The target is the bacterial UPF0235 protein GWN00_26700.

Target sequence: MQKFKITNAEGGAAFQVMVTPNANTNQLIGKENDVVQIDLKVVSNHAAIDRALVAFLAEKLGLSLEKIAITAGKSVEKRVVIVMGITPEEVEERLFR

Starting minibinder: SEDFDEIFEEFSDEELRRLFSALFRILRRRQENGGSGPPDEEDIRELRRLVEKVLAGKPEAAEAFIALAEQILRFLQ

This is the structural model for those sequences.
């Protein structure tokens, strides 16, 4: 849980996601080197990926959209995700149970 | 834009906890007050002060985290 150890008294988590766009389904693939791997049925476009990723995570985590923020560095497919209102342990349980 | 891929690899667990705790505190405060629009100058100043303290001696890493945090704060407008 190295990348999911980020918590505070306010309750939240930060983690990285690698998105594979142009997939046949929206699917959580797994975790590789502490980066969450997600297939999305979406074109390879930053805004489209962002919208699809937020919607996917909101559903998987049981969070409203305003509790989720994402941002990208230089990579089209990689994101830093911030979620509020659940712990890193809850994120892992809800994604990988 | 900064390369955020390495932020999680370069910082200790305690550094990450302190940095994101500060960010979450600002996010939660804005949510409780019905926050709107871009983050105000006071939020950015508070964040920068804490980041520069936590990452003393790591100015490039400090700027990378501040850039990430500003993008996150703007995303939740």
């Amino acid at each position: 849980m190295q990348k999911f150890k980020i918590t505070n008294a306010e309750g939240g988590a930060a983690f990285q996601v690698m998105v594979t766009p142009n997939a046949n389904t929206n699917q959580l693939i797994g975790k590789e080197n502490d980066v969450v791997q997600i297939d999305l049925k979406v074109v390879s476009n930053h805004a489209a990926i962002d919208r699809a990723l937020v919607a996917f995570l909101a559903e998987k985590l049981g969070l409203s959209l305003e509790k989720i923020a994402i941002t990208a560095g230089k990579s089209v497919e990689k994101r830093v995700v911030i979620v509020m209102g659940i712990t890193p342990e809850e994120v892992e349980e809800r994604l990988f149970r | 834009s900064e390369d955020f891929d390495e932020i999680f690899e370069e910082f200790s667990d305690e550094e990450l906890r302190r940095l994101f705790s500060a960010l979450f505190r600002i996010l939660r405060r804005r949510q409780e007050n019905g926050g709107s629009g871009p983050p105000d100058e006071e939020d950015i100043r508070e964040l920068r002060r804490l980041v520069e303290k936590v990452l003393a001696g790591k100015p490039e890493a400090a700027e990378a985290f501040i850039a990430l945090a500003e993008q996150i704060l703007r995303f939740l407008q």

Every structure and effect described here is a computational prediction, not a measurement.

The first mutant carries L76M, at a binder loop residue that rests on target A69. Predicted affinity is essentially unchanged, and the starting design remains the parent sequence. Methionine also reaches target K67, I68 and M84, but the wider contact brings no evident benefit.

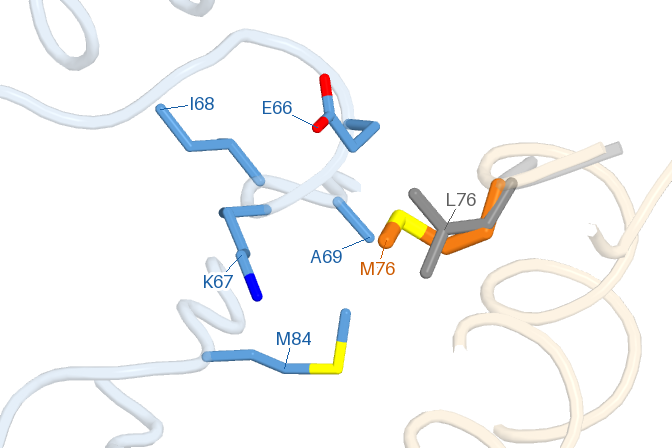
L76M beside target K67, I68, A69 and M84, with the old side chain gray, the new one orange and target residues blue. In every panel, a dashed line is a polar contact in that particular model; the description keeps to bonds found in a majority of the models.

F20Q replaces a helix 2 phenylalanine that lies against target I6, A14 and I82. The mutant underperforms badly in silico and is dropped. No reliable binding arrangement emerges, probably because a polar amide is a poor replacement for a ring on this nonpolar patch.

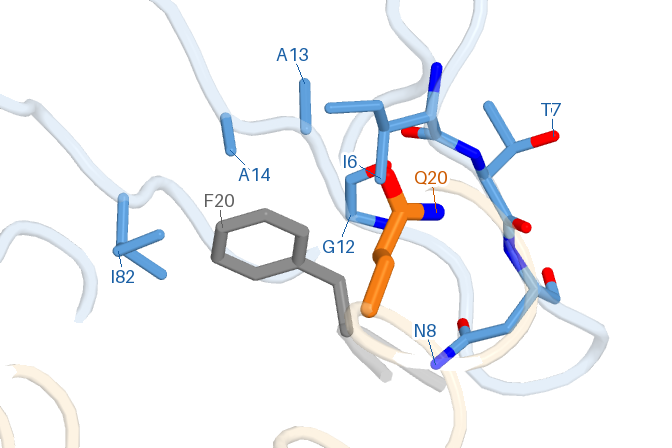
F20Q laid onto the parent's pose, near target I6, A14 and I82.

E9F changes a helix 1 glutamate that only grazes target K3. It is expected to enhance affinity and joins the parent sequence. The new ring has no consistent target contact, so the benefit may be indirect. Binder F8 gains contact with target K5, binder F24 reaches target G11, and binder S21 hydrogen-bonds to the backbone of target E10, although binder R28 loses its salt bridge to that glutamate.

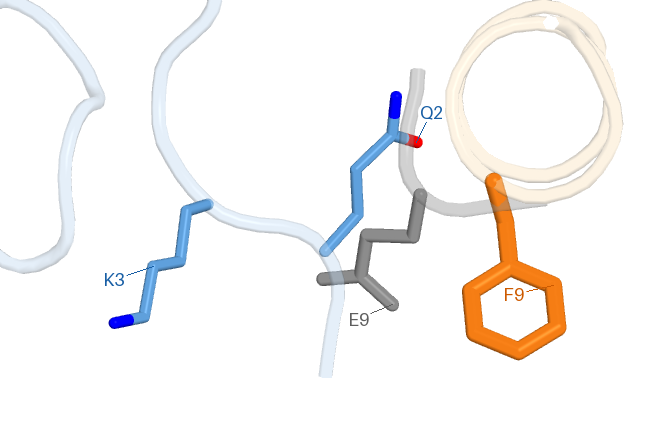
E9F with target Q2 and K3.

F8Y adds a hydroxyl to the neighboring ring, which sits against target K5 and Q16. Predicted affinity falls sharply, so F8 stays. The mutant cannot be placed on the target with confidence; the hydroxyl may lack room or a hydrogen-bond partner.

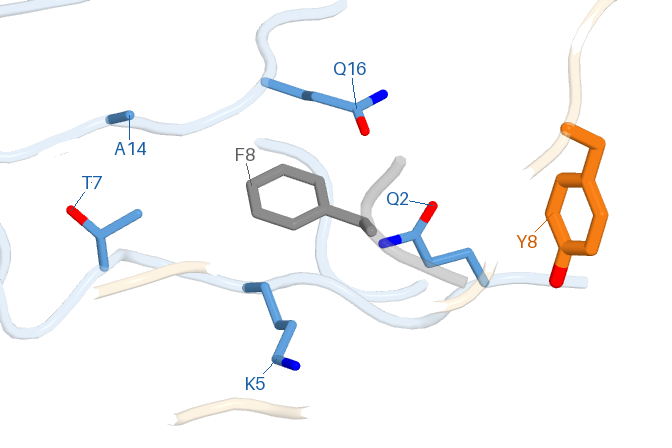
F8Y overlaid on the parent's pose, beside target K5, T7 and Q16.

In helix 4, F75R replaces a ring that contacts target V54, A69 and I70. This mutant outperforms the parent sequence by a wide margin in silico and takes its place. Arginine hydrogen-bonds to the backbone of target I70, suggesting that this strand is better served by a donor than by a nonpolar ring. Binder D5 also trades its salt bridge with target K78 for a backbone hydrogen bond to Q16 and packing against T71 and V80.

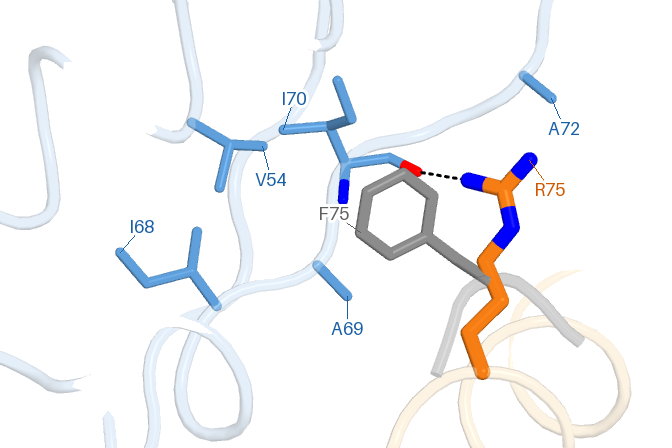
F75R near target V54, A69 and I70.

F9R alters a ring that, in the current parent sequence, lies against target K5, Q16, D34 and V35. It is expected to reduce affinity greatly and is not kept. Arginine finds no lasting contact despite the nearby acidic D34, and binder D5 returns to its earlier salt bridge. The site appears to reward ring packing more than charge pairing.

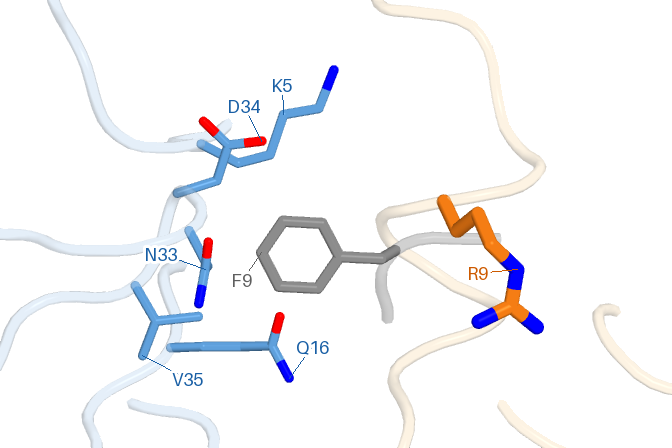
F9R among target K5, Q16, D34 and V35.

The next mutant combines F9L, at that same site, with F24W in helix 2, where phenylalanine covers target A9 through A13, I82 and M84. It underperforms severely in silico and is discarded. No dependable pose results. Leucine may fill too little space or tryptophan demand too much, but their effects cannot be separated.

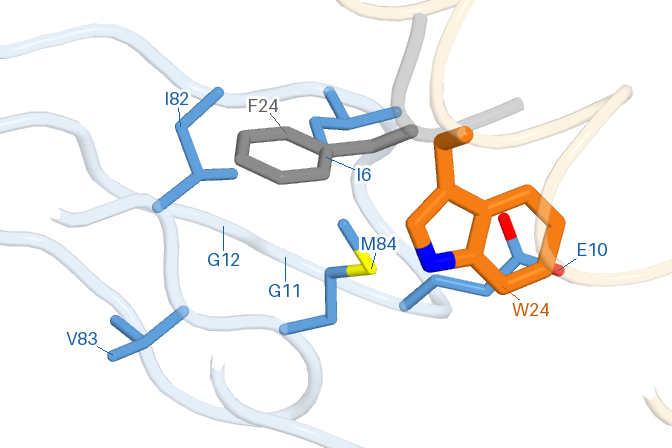
F24W beside target E10, G11, G12, I82 and M84.

F8Y returns, now on a parent sequence whose F8 touches target K5, F15, Q16 and V80. Again a large loss of affinity is predicted, and phenylalanine stays. With no convincing pose in either background, the site seems intolerant of the added hydroxyl.

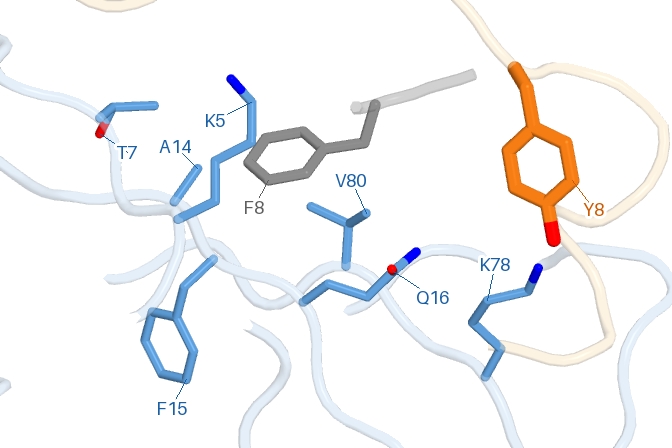
F8Y superimposed on the parent's pose, with target K5, F15, Q16 and V80.

D3E and L68E come together. Binder D3, in a loop, hydrogen-bonds to the backbone of target K74, while L68 in helix 4 lightly brushes target T71 and I82. The pair is expected to reduce affinity substantially and is set aside. E3 touches target K74 without the hydrogen bond, and E68 rests on target T71. The lost bond, a charge near the nonpolar I82, or both could be responsible.

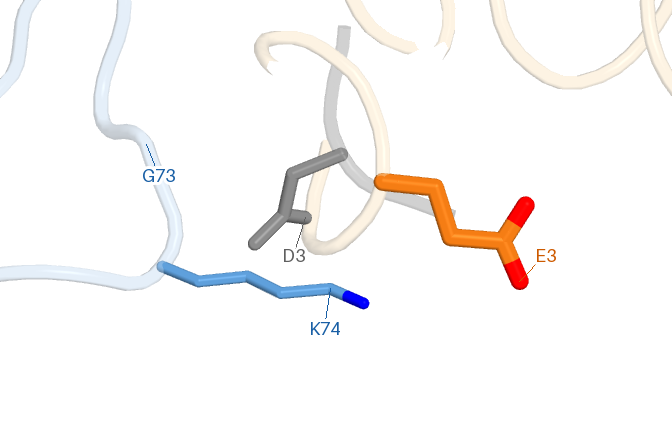
D3E next to target G73 and K74.

F9S puts serine in place of the ring contacting target K5, Q16, D34 and V35. In silico it falls far short of the parent sequence, which is retained. Its placement on the target is uncertain, plausibly because so small a side chain cannot span those residues.

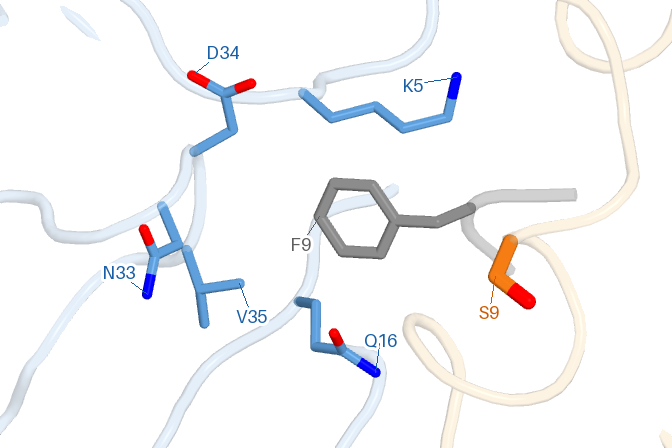
F9S laid onto the parent's pose, near target K5, Q16, D34 and V35.

F24Y modifies the ring nestled against target A9 through A13, I82 and M84. The mutant underperforms heavily in silico and is not carried forward. Tyrosine hydrogen-bonds to the backbones of target G11 and G85 but packs only against G11 and M84. The binder shifts, and its D3 and D5 lose hydrogen bonds. Accommodating the hydroxyl seems to cost more than the new bonds return.

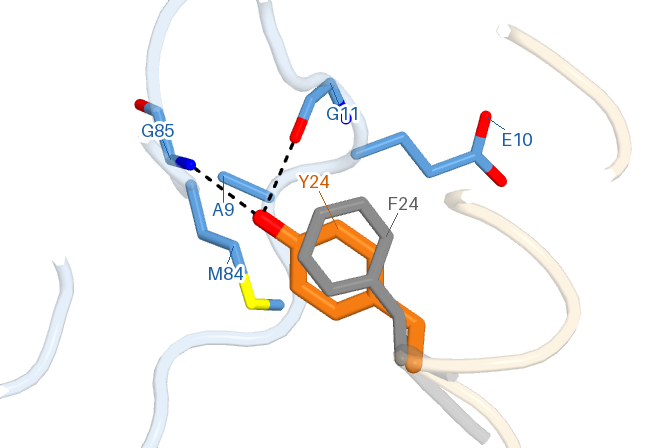
F24Y with the old binder laid onto the new pose, beside target G11, M84 and G85.

F24V changes the same ring, together with I72V at a helix 4 residue in marginal contact with target A69 and I82. The pair is expected to reduce affinity, and neither substitution is kept. V72 meets target T71 and I82, but V24 reaches only target A9. The shrunken footprint at position 24 is a plausible cause, though it is not tested alone.

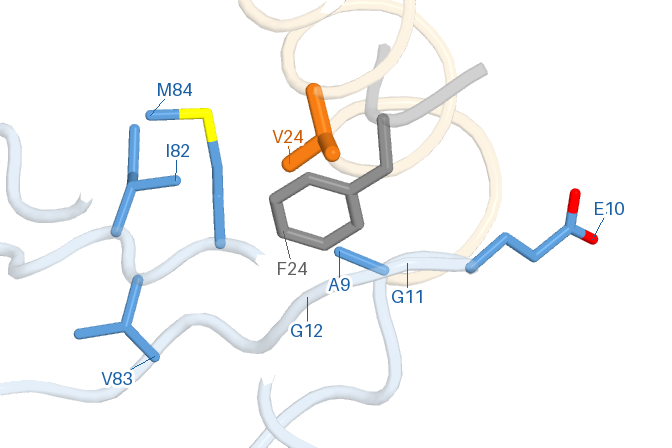
F24V with target A9, G11, I82 and M84.

Q71E puts a charge on a helix 4 residue that skims target I70, T71 and A72. Modelled affinity drops steeply, so glutamine remains. Glutamate holds no steady contact, and distant packing is lost, including binder R17 against target N8. A carboxylate may be costly beside this uncharged stretch, though the contacts hardly explain so large an effect.

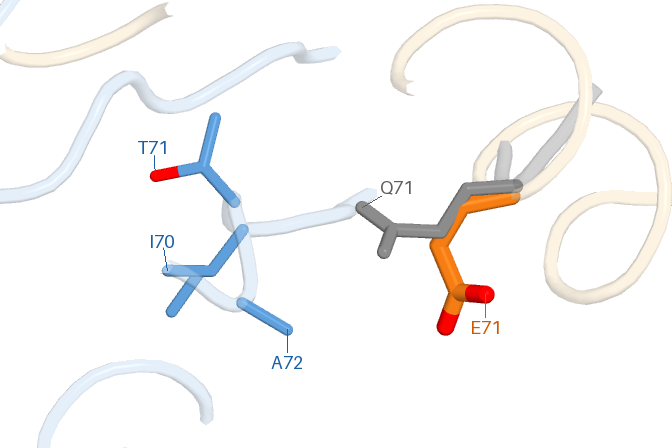
Q71E alongside target I70, T71 and A72.

F9D and S21D replace, respectively, the ring on target K5, Q16, D34 and V35 and the helix 2 serine bonded to the backbone of target E10. The mutant greatly underperforms in silico and is dropped. D9 only grazes target K5 and Q16, while D21 touches target N8 and loses the bond. Either loss could matter: aspartate offers neither a broad nonpolar face nor a side-chain donor.

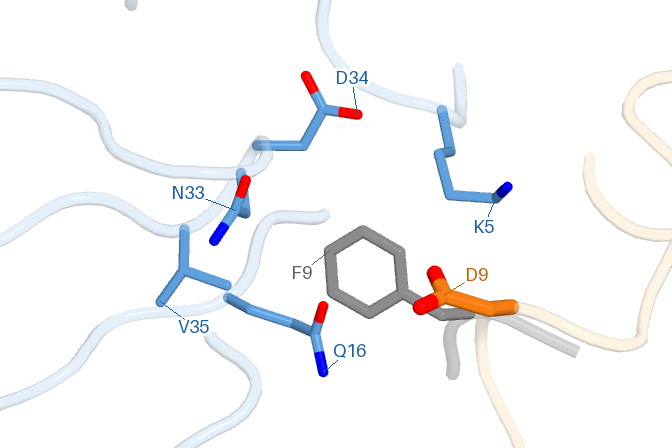
F9D near target K5, Q16, D34 and V35.

R28M and Q71Y alter two residues with faint contacts, R28 in helix 2 with target G11 and Q71 with target I70 through A72. The mutant performs on a par with the parent sequence in silico and is not adopted. Tyrosine settles on target T71 and A72, while methionine just brushes target G11 and M84. Both substitutions may be neutral, or their effects may cancel.

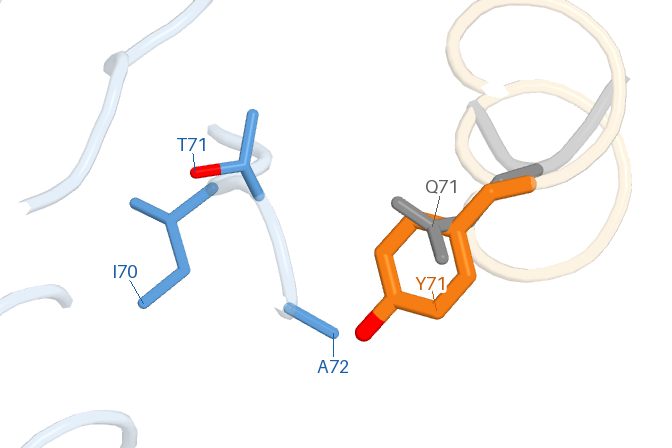
Q71Y beside target I70, T71 and A72.

L68F is paired with L76M. Binder L68 scarcely reaches target T71 and I82, and L76 now rests on target A69 and M84. Together the substitutions are expected to enhance affinity, and both are kept. F68 packs against target T71, V80 and I82, M76 spreads over target K67, I68, A69 and M84, and binder F20 regains target I82. The ring may fill space that leucine leaves open, but L76M was neutral only in an earlier background, so the credit belongs to the pair.

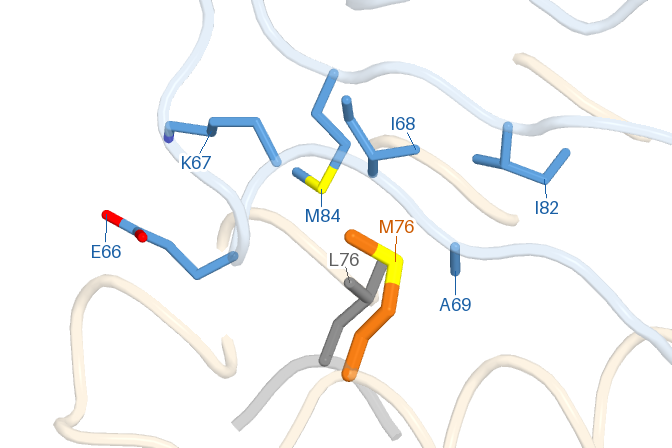
L76M among target K67, I68, A69 and M84.

That mutant is the best design overall. It carries E9F, L68F, F75R and L76M, far outperforms the starting design in silico, and has a confidently predicted interface.

Final sequence: SEDFDEIFFEFSDEELRRLFSALFRILRRRQENGGSGPPDEEDIRELRRLVEKVLAGKPEAAEAFIAFAEQILRRMQ

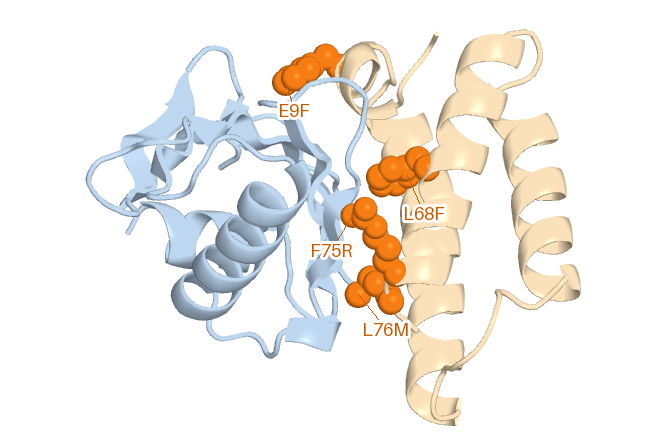
The whole final complex, with the target pale blue, the binder pale orange and side chains that differ from the start as orange spheres.

The predictions favor a binder whose interface rests on phenylalanines at positions 8, 9, 20 and 24. In helix 1, F8 covers target K5, T7, F15 and V80, and F9 covers target K5, Q16, D34 and V35. In helix 2, F20 meets target T7, A14 and I82, and F24 fits against target A9 through A13, I82 and M84. Along the target strand around I70, the predictions favor arginine at binder position 75, donating a hydrogen bond to the backbone, with the nonpolar pair F68 and M76 packing nearby. Binder D3 and S21 also bond to target backbone and seem worth preserving, although neither was changed alone.

The predictions disfavor tyrosine at binder positions 8 and 24, polar or charged residues at 9, glutamine at 20 and glutamate at 71. On the weaker evidence of double mutants, they also argue against resizing F24 or placing an acid at 68. A new hydrogen bond appears worthwhile only when the core phenylalanines keep their packing.